Reshaping an antibody against a bacterial HTH domain protein

A glutamate in a loop of the target sat where the two chains of this antibody met, with heavy-chain arginines pairing with its charge and a light-chain tyrosine resting against it. The target was an HTH domain-containing protein from Flavobacteriales, possibly just one domain of it, and the binder was an antibody Fv.

Target sequence: MRIRTIQKLIDLITQENTGNAKKISVLLGISERMVYKYLQILKQDFNAPVVFCRKKNSYVYTEKGNLNLYWQKK

Starting antibody: VH: QVQLVESGGGLVKPGGSLRLSCAASGFTFSSKRMSWVRQAPGKGLEWVGRIRSKANSYTTDYAAPVKGRFTFSRDDSKNTLYLQMSSLKTEDTALYYCTTRLFDPIDDSGLTYYWGQGTLVTVSS VL: DIQMTQSPSSLSASVGDRVTITCRASQSISSYLNWYQQKPGKAPKFLIYAADLLKGGVPSRFRGSGSGTDFTLTISSLQPEDFATYYCQQGYSSPWTFGQGTKVEIK

Predicted complex (target, then binder):
Amino acid sequence: MRIRTIQKLIDLITQENTGNAKKISVLLGISERMVYKYLQILKQDFNAPVVFCRKKNSYVYTEKGNLNLYWQKK
Amino acid sequence: QVQLVESGGGLVKPGGSLRLSCAASGFTFSSKRMSWVRQAPGKGLEWVGRIRSKANSYTTDYAAPVKGRFTFSRDDSKNTLYLQMSSLKTEDTALYYCTTRLFDPIDDSGLTYYWGQGTLVTVSS
Amino acid sequence: DIQMTQSPSSLSASVGDRVTITCRASQSISSYLNWYQQKPGKAPKFLIYAADLLKGGVPSRFRGSGSGTDFTLTISSLQPEDFATYYCQQGYSSPWTFGQGTKVEIK
């Protein structure tokens, strides 16, 4: 997993400006398969509330929140 | 499938303590935010708080009426969420639910929220 | 804290009626709003997230709308199984408060 690439995906979702997986693939310079893999990581491993919204033609968050990829406070 | 089962409710006097448990199954508990919601008899739903996953440092947040008196914890090895209540008041009388947000396991089709059936806490002299 | 105010507190309706329930936030919550249905003696059942996205399996007669501070839940043709109490909940800022509920009763 490339940390810089997944952070770009997180930012695009926050802006509600991702397009579908094909557009994300082009924007991030990765395969569609990798796009789905990164989305699955956000959903399952980080419990991020990401869904595809057909109206906005974008992946969106359904709750306001942040992902913390590196530093975990104890 | 997905199941949340609360336990540990009962009758307790004001000022007392009680520990609730929520046993989870059918999903990857260790990566999910868990929440408590309560409902006083005949009343609406009230958010009590949430505890995040290990990846989010187990951070907690509490509604103001319970802050300082309630403590959430979780044991990911036992798939169990806990609510430690202390300094209980009559206004804490409620049915206590644990709840979690999950994704449809098939694809990007949506979200759902699972709820247990609740455990009743009665705080009365 | 963000206050969520539902109206009406209760309503009476007949099967087939169009029912509209409103939920007003004390400040903007963007579209971070859930709707739940609760029948007596049961845990709440999730219906809608992000103001207007239906959970899988929720009948299409349910529709959510709104953004900012004003939100609605509409049931286009009320069915016998829809008599219940409905709650909104904001997901914008902790605490993630619920509305006080709207009871939909048979006329």

All structures and binding effects described here came from a structure prediction model, and none was measured in a laboratory. Antibody residues carry HC (heavy chain) or LC (light chain), and unprefixed residues belong to the target. Numbering runs sequentially along each chain.

At the start, the glutamate, E63, formed salt bridges with HC R33 and HC R101. The heavy chain also covered the loop around N47 and P49 and the helix bearing K43 and Q44, while the light chain lay mainly along T62 to K64. Each design was built on and compared with the best so far, called the reference.

Design 1 combined HC S31→N with LC G91→L. The serine had hydrogen-bonded to the Q44 backbone, and the glycine had shared a backbone hydrogen bond with K64. Predicted affinity increased, and both replacements entered the reference. Both bonds survived, and the leucine now leaned on E63. Filling space that glycine left empty is a plausible explanation, though the leucine was not tested alone.

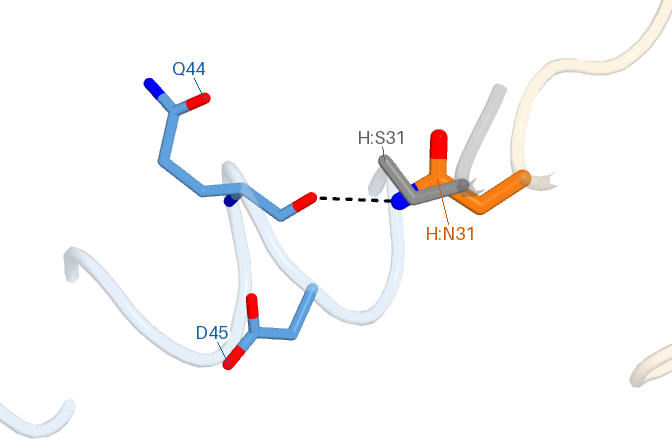
HC S31→N is shown with the old side chain in gray, the new one in orange, and target Q44 and D45 in blue. Dashes in these pictures mark polar contacts in a single prediction; the text follows the consensus of the predictions, so the two can differ.

Design 2 paired HC K32→D with LC Y92→V, at positions that had rested against N47 and K64, respectively. It was a poorer predicted binder and was dropped. The antibody could not be placed reliably on the target, so there were no contacts to explain the result.

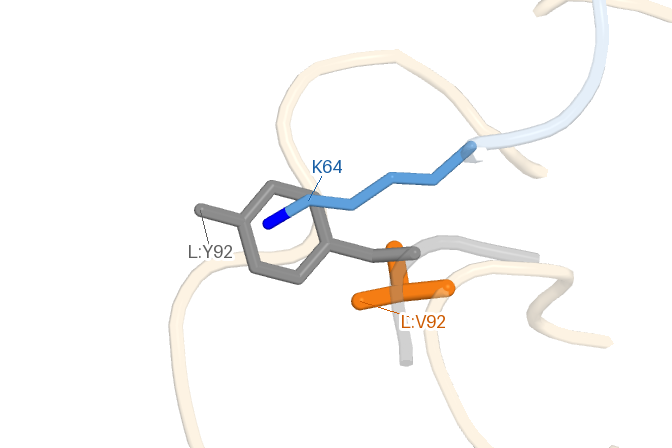
LC Y92→V is shown beside target K64.

Design 3 made HC R101→L and LC A50→H. Besides pairing with E63, the arginine had bonded to the N47 backbone and lain against N47 and P49, while the alanine had only grazed T62. Predicted affinity was about unchanged, and the reference stayed. The leucine made only faint contact, but the histidine hydrogen-bonded to E16 and settled against K56, V60 and T62. Gains on the light chain may have offset losses on the heavy chain.

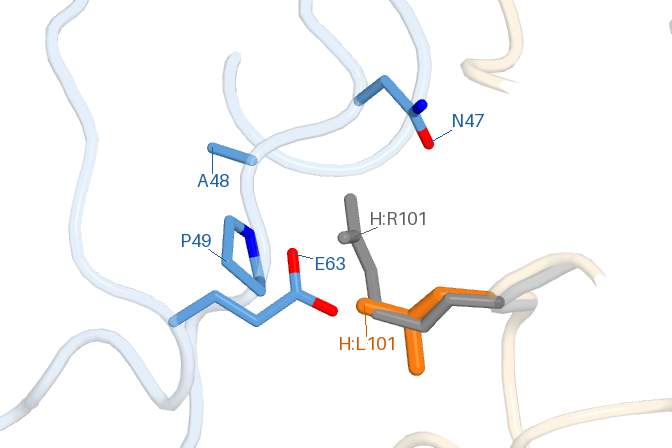
HC R101→L is shown with target N47, A48, P49 and E63.

Design 4 tested HC R52→E, at a CDR-H2 position with no lasting target contact. The replacement was predicted to be harmful and was not kept. The glutamate made no stable contact either, and hydrogen bonding at N47 shifted from HC R33 toward HC R101. Reversing the charge may have acted at a distance, but the contacts gave no clear cause.

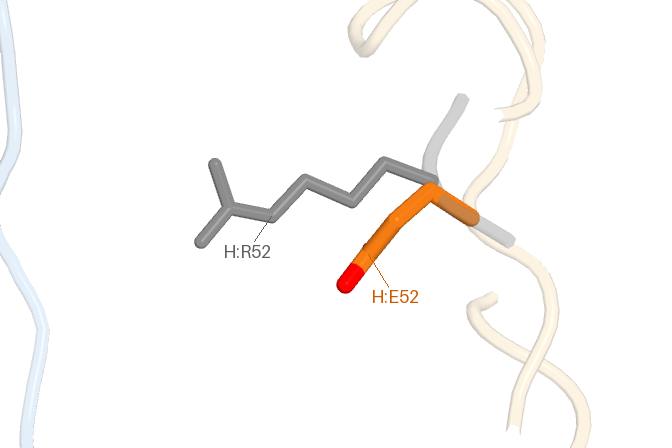
HC R52→E is shown, with no target residue near enough to draw.

Design 5 introduced LC Y92→D, replacing a ring that had lain against K64. This was predicted to be harmless, but brought no gain and was not adopted. The aspartate formed a salt bridge with K64. Lysine offers both a hydrocarbon stem and a charged tip, and engaging either seemed to serve about equally well.

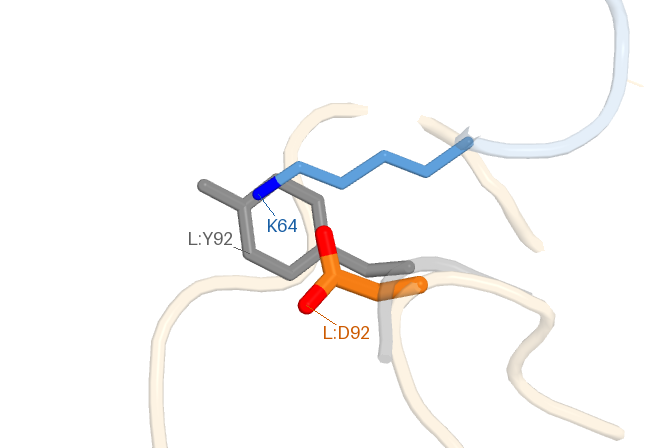
LC Y92→D is shown beside target K64.

Design 6 made LC Y32→W, where the tyrosine had spanned T62, E63 and K64. Predicted affinity decreased sharply, so the tyrosine stayed. No dependable model of the complex emerged. The larger indole ring may not have fitted against this loop.

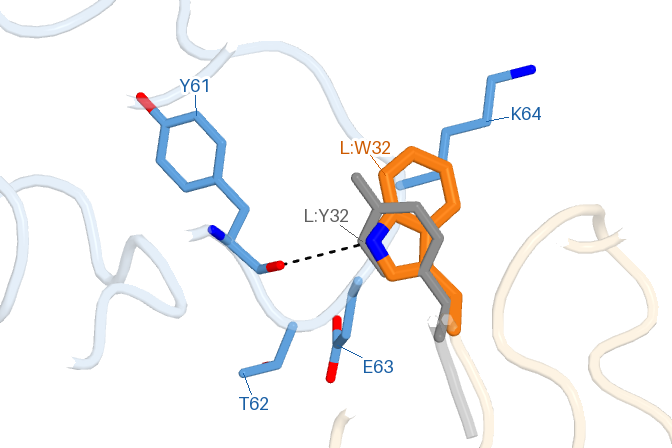
LC Y32→W is shown with target Y61, T62, E63 and K64.

Design 7 joined HC K32→Q to HC R101→T. Both old residues had touched N47, and the arginine had also engaged P49 and E63. This was a far poorer predicted binder and was discarded. Its position on the target was uncertain. A short, neutral threonine could hardly reproduce the arginine's reach or salt bridge, but the glutamine may have contributed too.

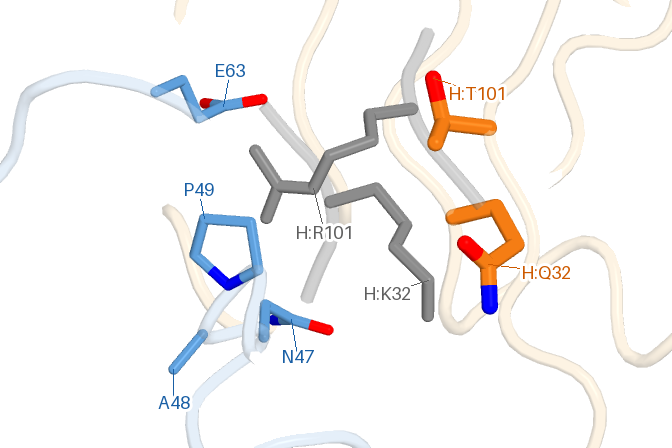
HC R101→T and HC K32→Q are shown with target N47, A48, P49 and E63.

Design 8 carried HC Y113→F and LC S31→G. The tyrosine had hydrogen-bonded to E63, and the serine had brushed K56. Together they were predicted to be harmful, and neither was retained. Lacking a hydroxyl, the phenylalanine lost the E63 bond, while the glycine had no persistent contact. The missing bond was the likelier cause, although glycine could also have loosened its loop.

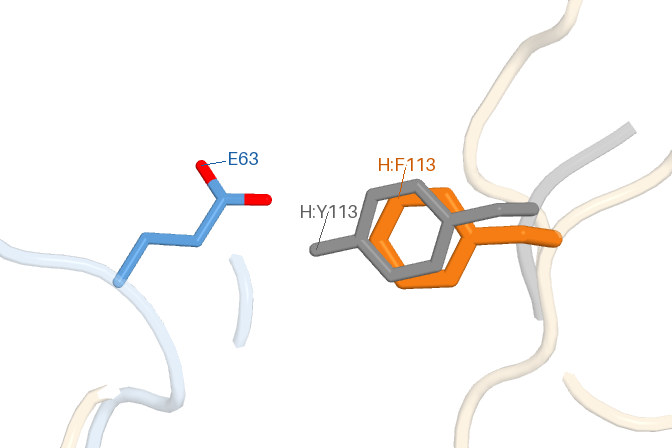
HC Y113→F is shown beside target E63.

Design 9 altered CDR-H3 with HC F103→I and HC L111→T. In the reference, the phenylalanine lay against K43 and Q44, and the leucine covered P49, V51 and T62. Predicted affinity decreased, leaving the reference in place. The isoleucine reached K43, N47, A48 and P49, and the loop gained backbone bonds, but the threonine merely skimmed V51 and T62. Losing cover over that largely nonpolar patch may have outweighed the gains.

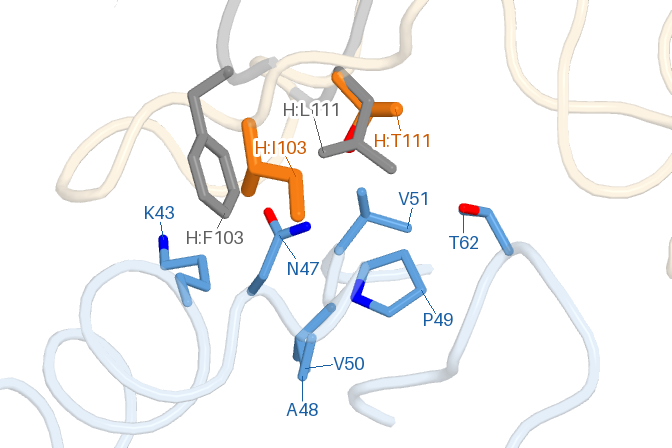
HC F103→I and HC L111→T are shown with target K43, N47 through V51, and T62.

Design 10 combined HC R33→Y with HC F103→V. The arginine had paired with E63 and bonded to N47 through its backbone, and the phenylalanine had contacted K43 and Q44. This was a better predicted binder and became the reference. The tyrosine rested on N47 and the valine on K43. Nearby, the HC D104 backbone bonded to K43 and HC P105 met Q40. The smaller valine may have let CDR-H3 settle against the helix, though neither replacement could be credited alone.

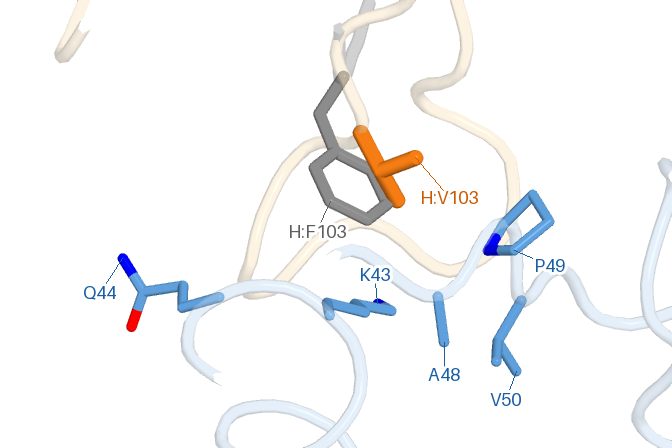
HC F103→V is shown with target K43, Q44, A48, P49 and V50.

Design 11 made HC K32→T, at a lysine that by now scarcely reached N47. The replacement was predicted to be helpful and was carried forward. The threonine nestled against N47, while neighboring HC Y33 gained a backbone bond to N47 and both touched and hydrogen-bonded to E63. A compact, branched side chain probably helped seat CDR-H1 so that it could engage both residues.

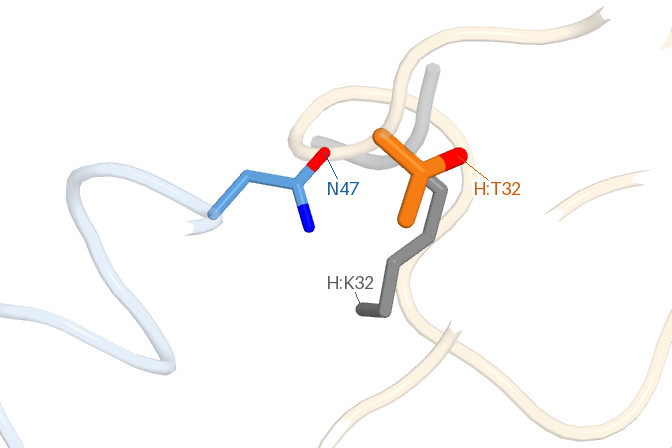
HC K32→T is shown beside target N47.

Design 12 paired LC Y32→F with LC P95→V. The tyrosine had lain along T62, E63 and K64, whereas the proline had no regular target contact. The pair was predicted to be harmless, and the reference was unchanged. Phenylalanine kept the same contacts, suggesting that the ring's fit mattered more than its hydroxyl.

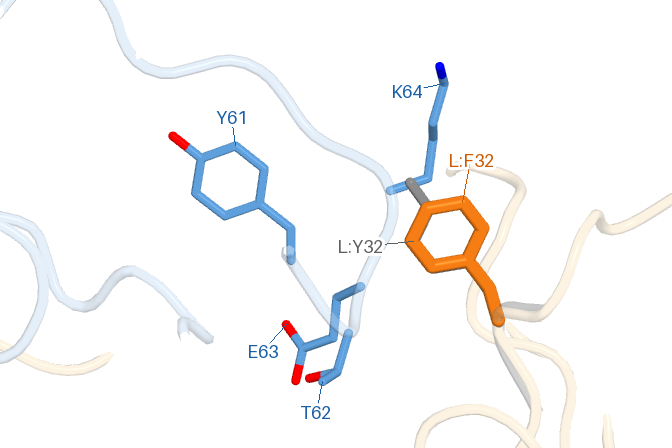
LC Y32→F is shown with target Y61, T62, E63 and K64.

Design 13 tested HC L111→Q and HC Y113→W. The leucine had covered P49, V51 and T62, and the tyrosine had bonded to E63. Predicted affinity decreased, and both were rejected. The glutamine hydrogen-bonded to T62 but left P49 and V51, and the tryptophan only grazed E63. As in designs 8 and 9, the likely costs were a missing hydroxyl and lost nonpolar contact.

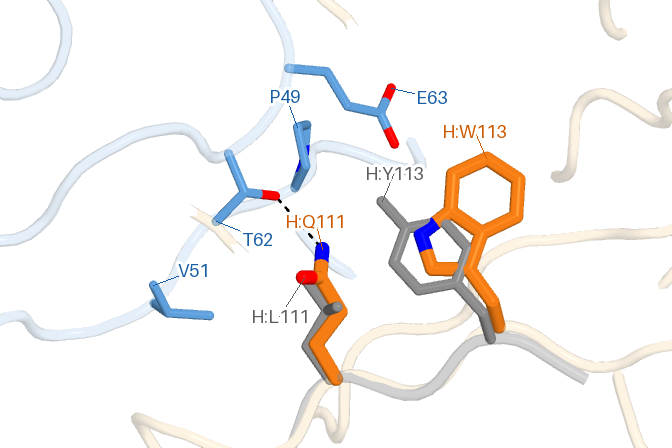
HC L111→Q and HC Y113→W are shown with target P49, V51, T62 and E63.

Design 14 made HC N31→S, restoring the starting residue, along with HC V103→H. The asparagine had bonded to the Q44 backbone, and the valine had touched K43 and P49. It was a comparable predicted binder and did not displace the reference. The histidine stayed against K43 and bonded to the A48 and V50 backbones, but the serine made only slight contact, and HC D104 and HC P105 lost their hold on the helix. These changes may have roughly canceled.

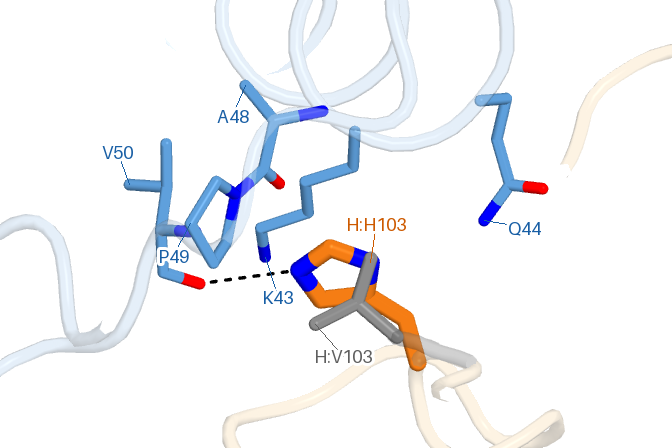
HC V103→H is shown with target K43, Q44, A48, P49 and V50.

Design 15 introduced HC Y33→W, where the tyrosine had bonded to both N47 and E63. This was predicted to be harmful and was set aside. The tryptophan just brushed N47, and HC T32 lost its contact there too. The bulkier ring, with no hydroxyl for E63, apparently unseated this part of CDR-H1.

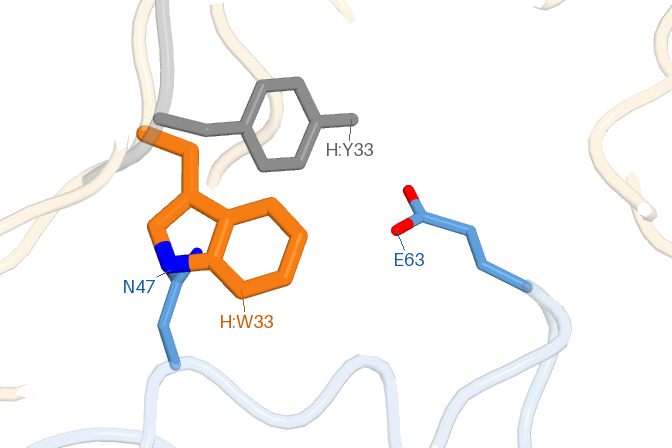
HC Y33→W is shown with target N47 and E63.

Design 16 combined HC R101→Y with HC P105→L. The arginine had engaged N47, P49 and E63, and the proline had rested on Q40 and Q44. Predicted affinity decreased greatly, and the reference stood. The tyrosine held N47 and P49 but not E63, while the leucine lay on K43 and Q44. E63 also lost its packing with HC Y33 and its bond to HC Y113. That disruption may explain the decline, despite new salt bridges from HC R50 to E63 and HC D108 to K43, but removing the rigid proline could also have mattered.

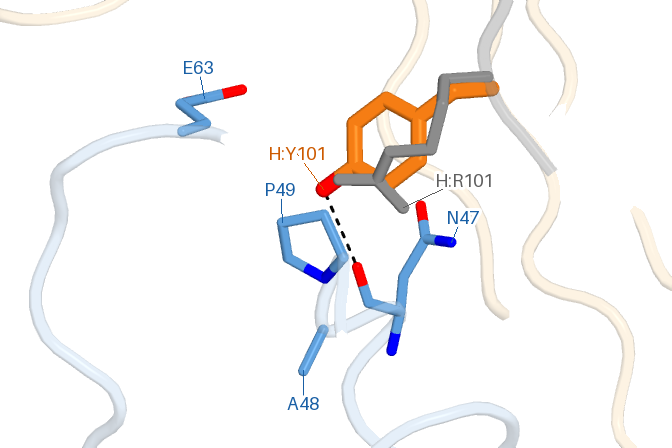
HC R101→Y is shown with target N47, A48, P49 and E63.

Design 17 made HC Y33→P, again replacing the tyrosine that linked N47 and E63. The result was a poorer predicted binder, and it was not kept. The proline hardly met N47, and both HC T32 and HC R101 stopped packing against that residue. Proline has neither a backbone NH nor a hydroxyl, which probably explains the loss of the tyrosine's bonds.

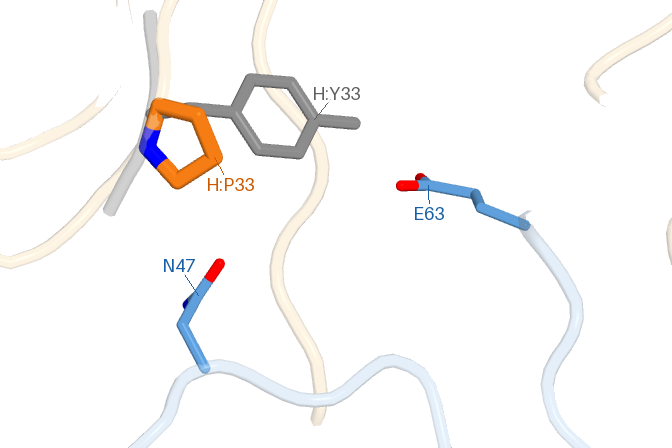
HC Y33→P is shown with target N47 and E63.

Design 18 carried HC D107→W and LC Y92→W. The aspartate had bonded to K43 through its backbone, and the tyrosine had lain against K64. Predicted affinity decreased, so neither was adopted. LC W92 kept the K64 contact, but HC W107 lost the K43 bond, and HC D108 lost its backbone pairing with F52. A distortion of CDR-H3 seemed the likelier cause.

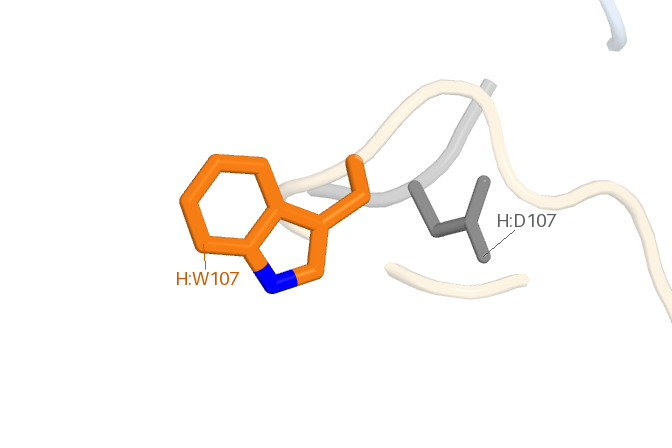
HC D107→W is shown, with no target residue near enough to draw.

The best overall was design 11, which carried HC S31→N, HC K32→T, HC R33→Y, HC F103→V and LC G91→L. It was a far better predicted binder than the starting antibody, although confidence in its modelled interface was only moderate.

Final antibody: VH: QVQLVESGGGLVKPGGSLRLSCAASGFTFSNTYMSWVRQAPGKGLEWVGRIRSKANSYTTDYAAPVKGRFTFSRDDSKNTLYLQMSSLKTEDTALYYCTTRLVDPIDDSGLTYYWGQGTLVTVSS VL: DIQMTQSPSSLSASVGDRVTITCRASQSISSYLNWYQQKPGKAPKFLIYAADLLKGGVPSRFRGSGSGTDFTLTISSLQPEDFATYYCQQLYSSPWTFGQGTKVEIK

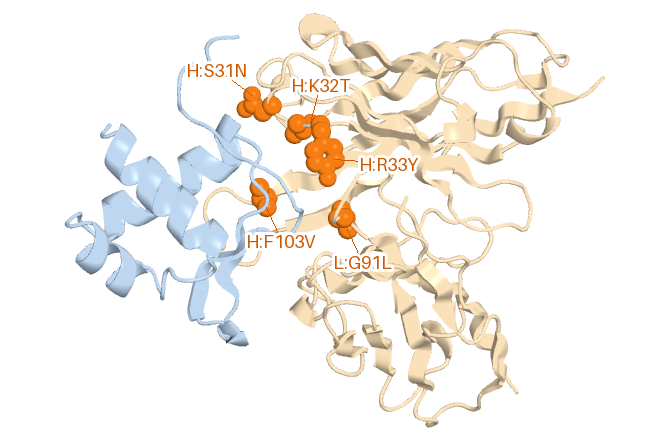
The whole final complex is shown with the target in pale blue, the antibody in pale orange, and the side chains that differ from the start as orange spheres.

The predictions favored a binder that held N47 and E63 together. That meant a compact threonine at HC 32, tyrosines able to hydrogen-bond to E63 at HC 33 and HC 113, and a long, positive arginine at HC 101, whose loss was tolerated only alongside new light-chain contacts. They also favored a nonpolar leucine at HC 111 over P49 and V51, a tyrosine or phenylalanine at LC 32, and probably leucine at LC 91. Valine at HC 103 appeared to suit close contact between CDR-H3 and the K43 helix, with histidine a possible alternative, while LC 92 could meet K64 with either tyrosine or aspartate.

The predictions disfavored tryptophan at LC 32 or HC 33, proline at HC 33, and glutamate at HC 52. Less certainly, because these came in pairs, they argued against polar residues at HC 111, removing the hydroxyl at HC 113, aspartate or glutamine at HC 32, and added bulk at HC 105 or HC 107.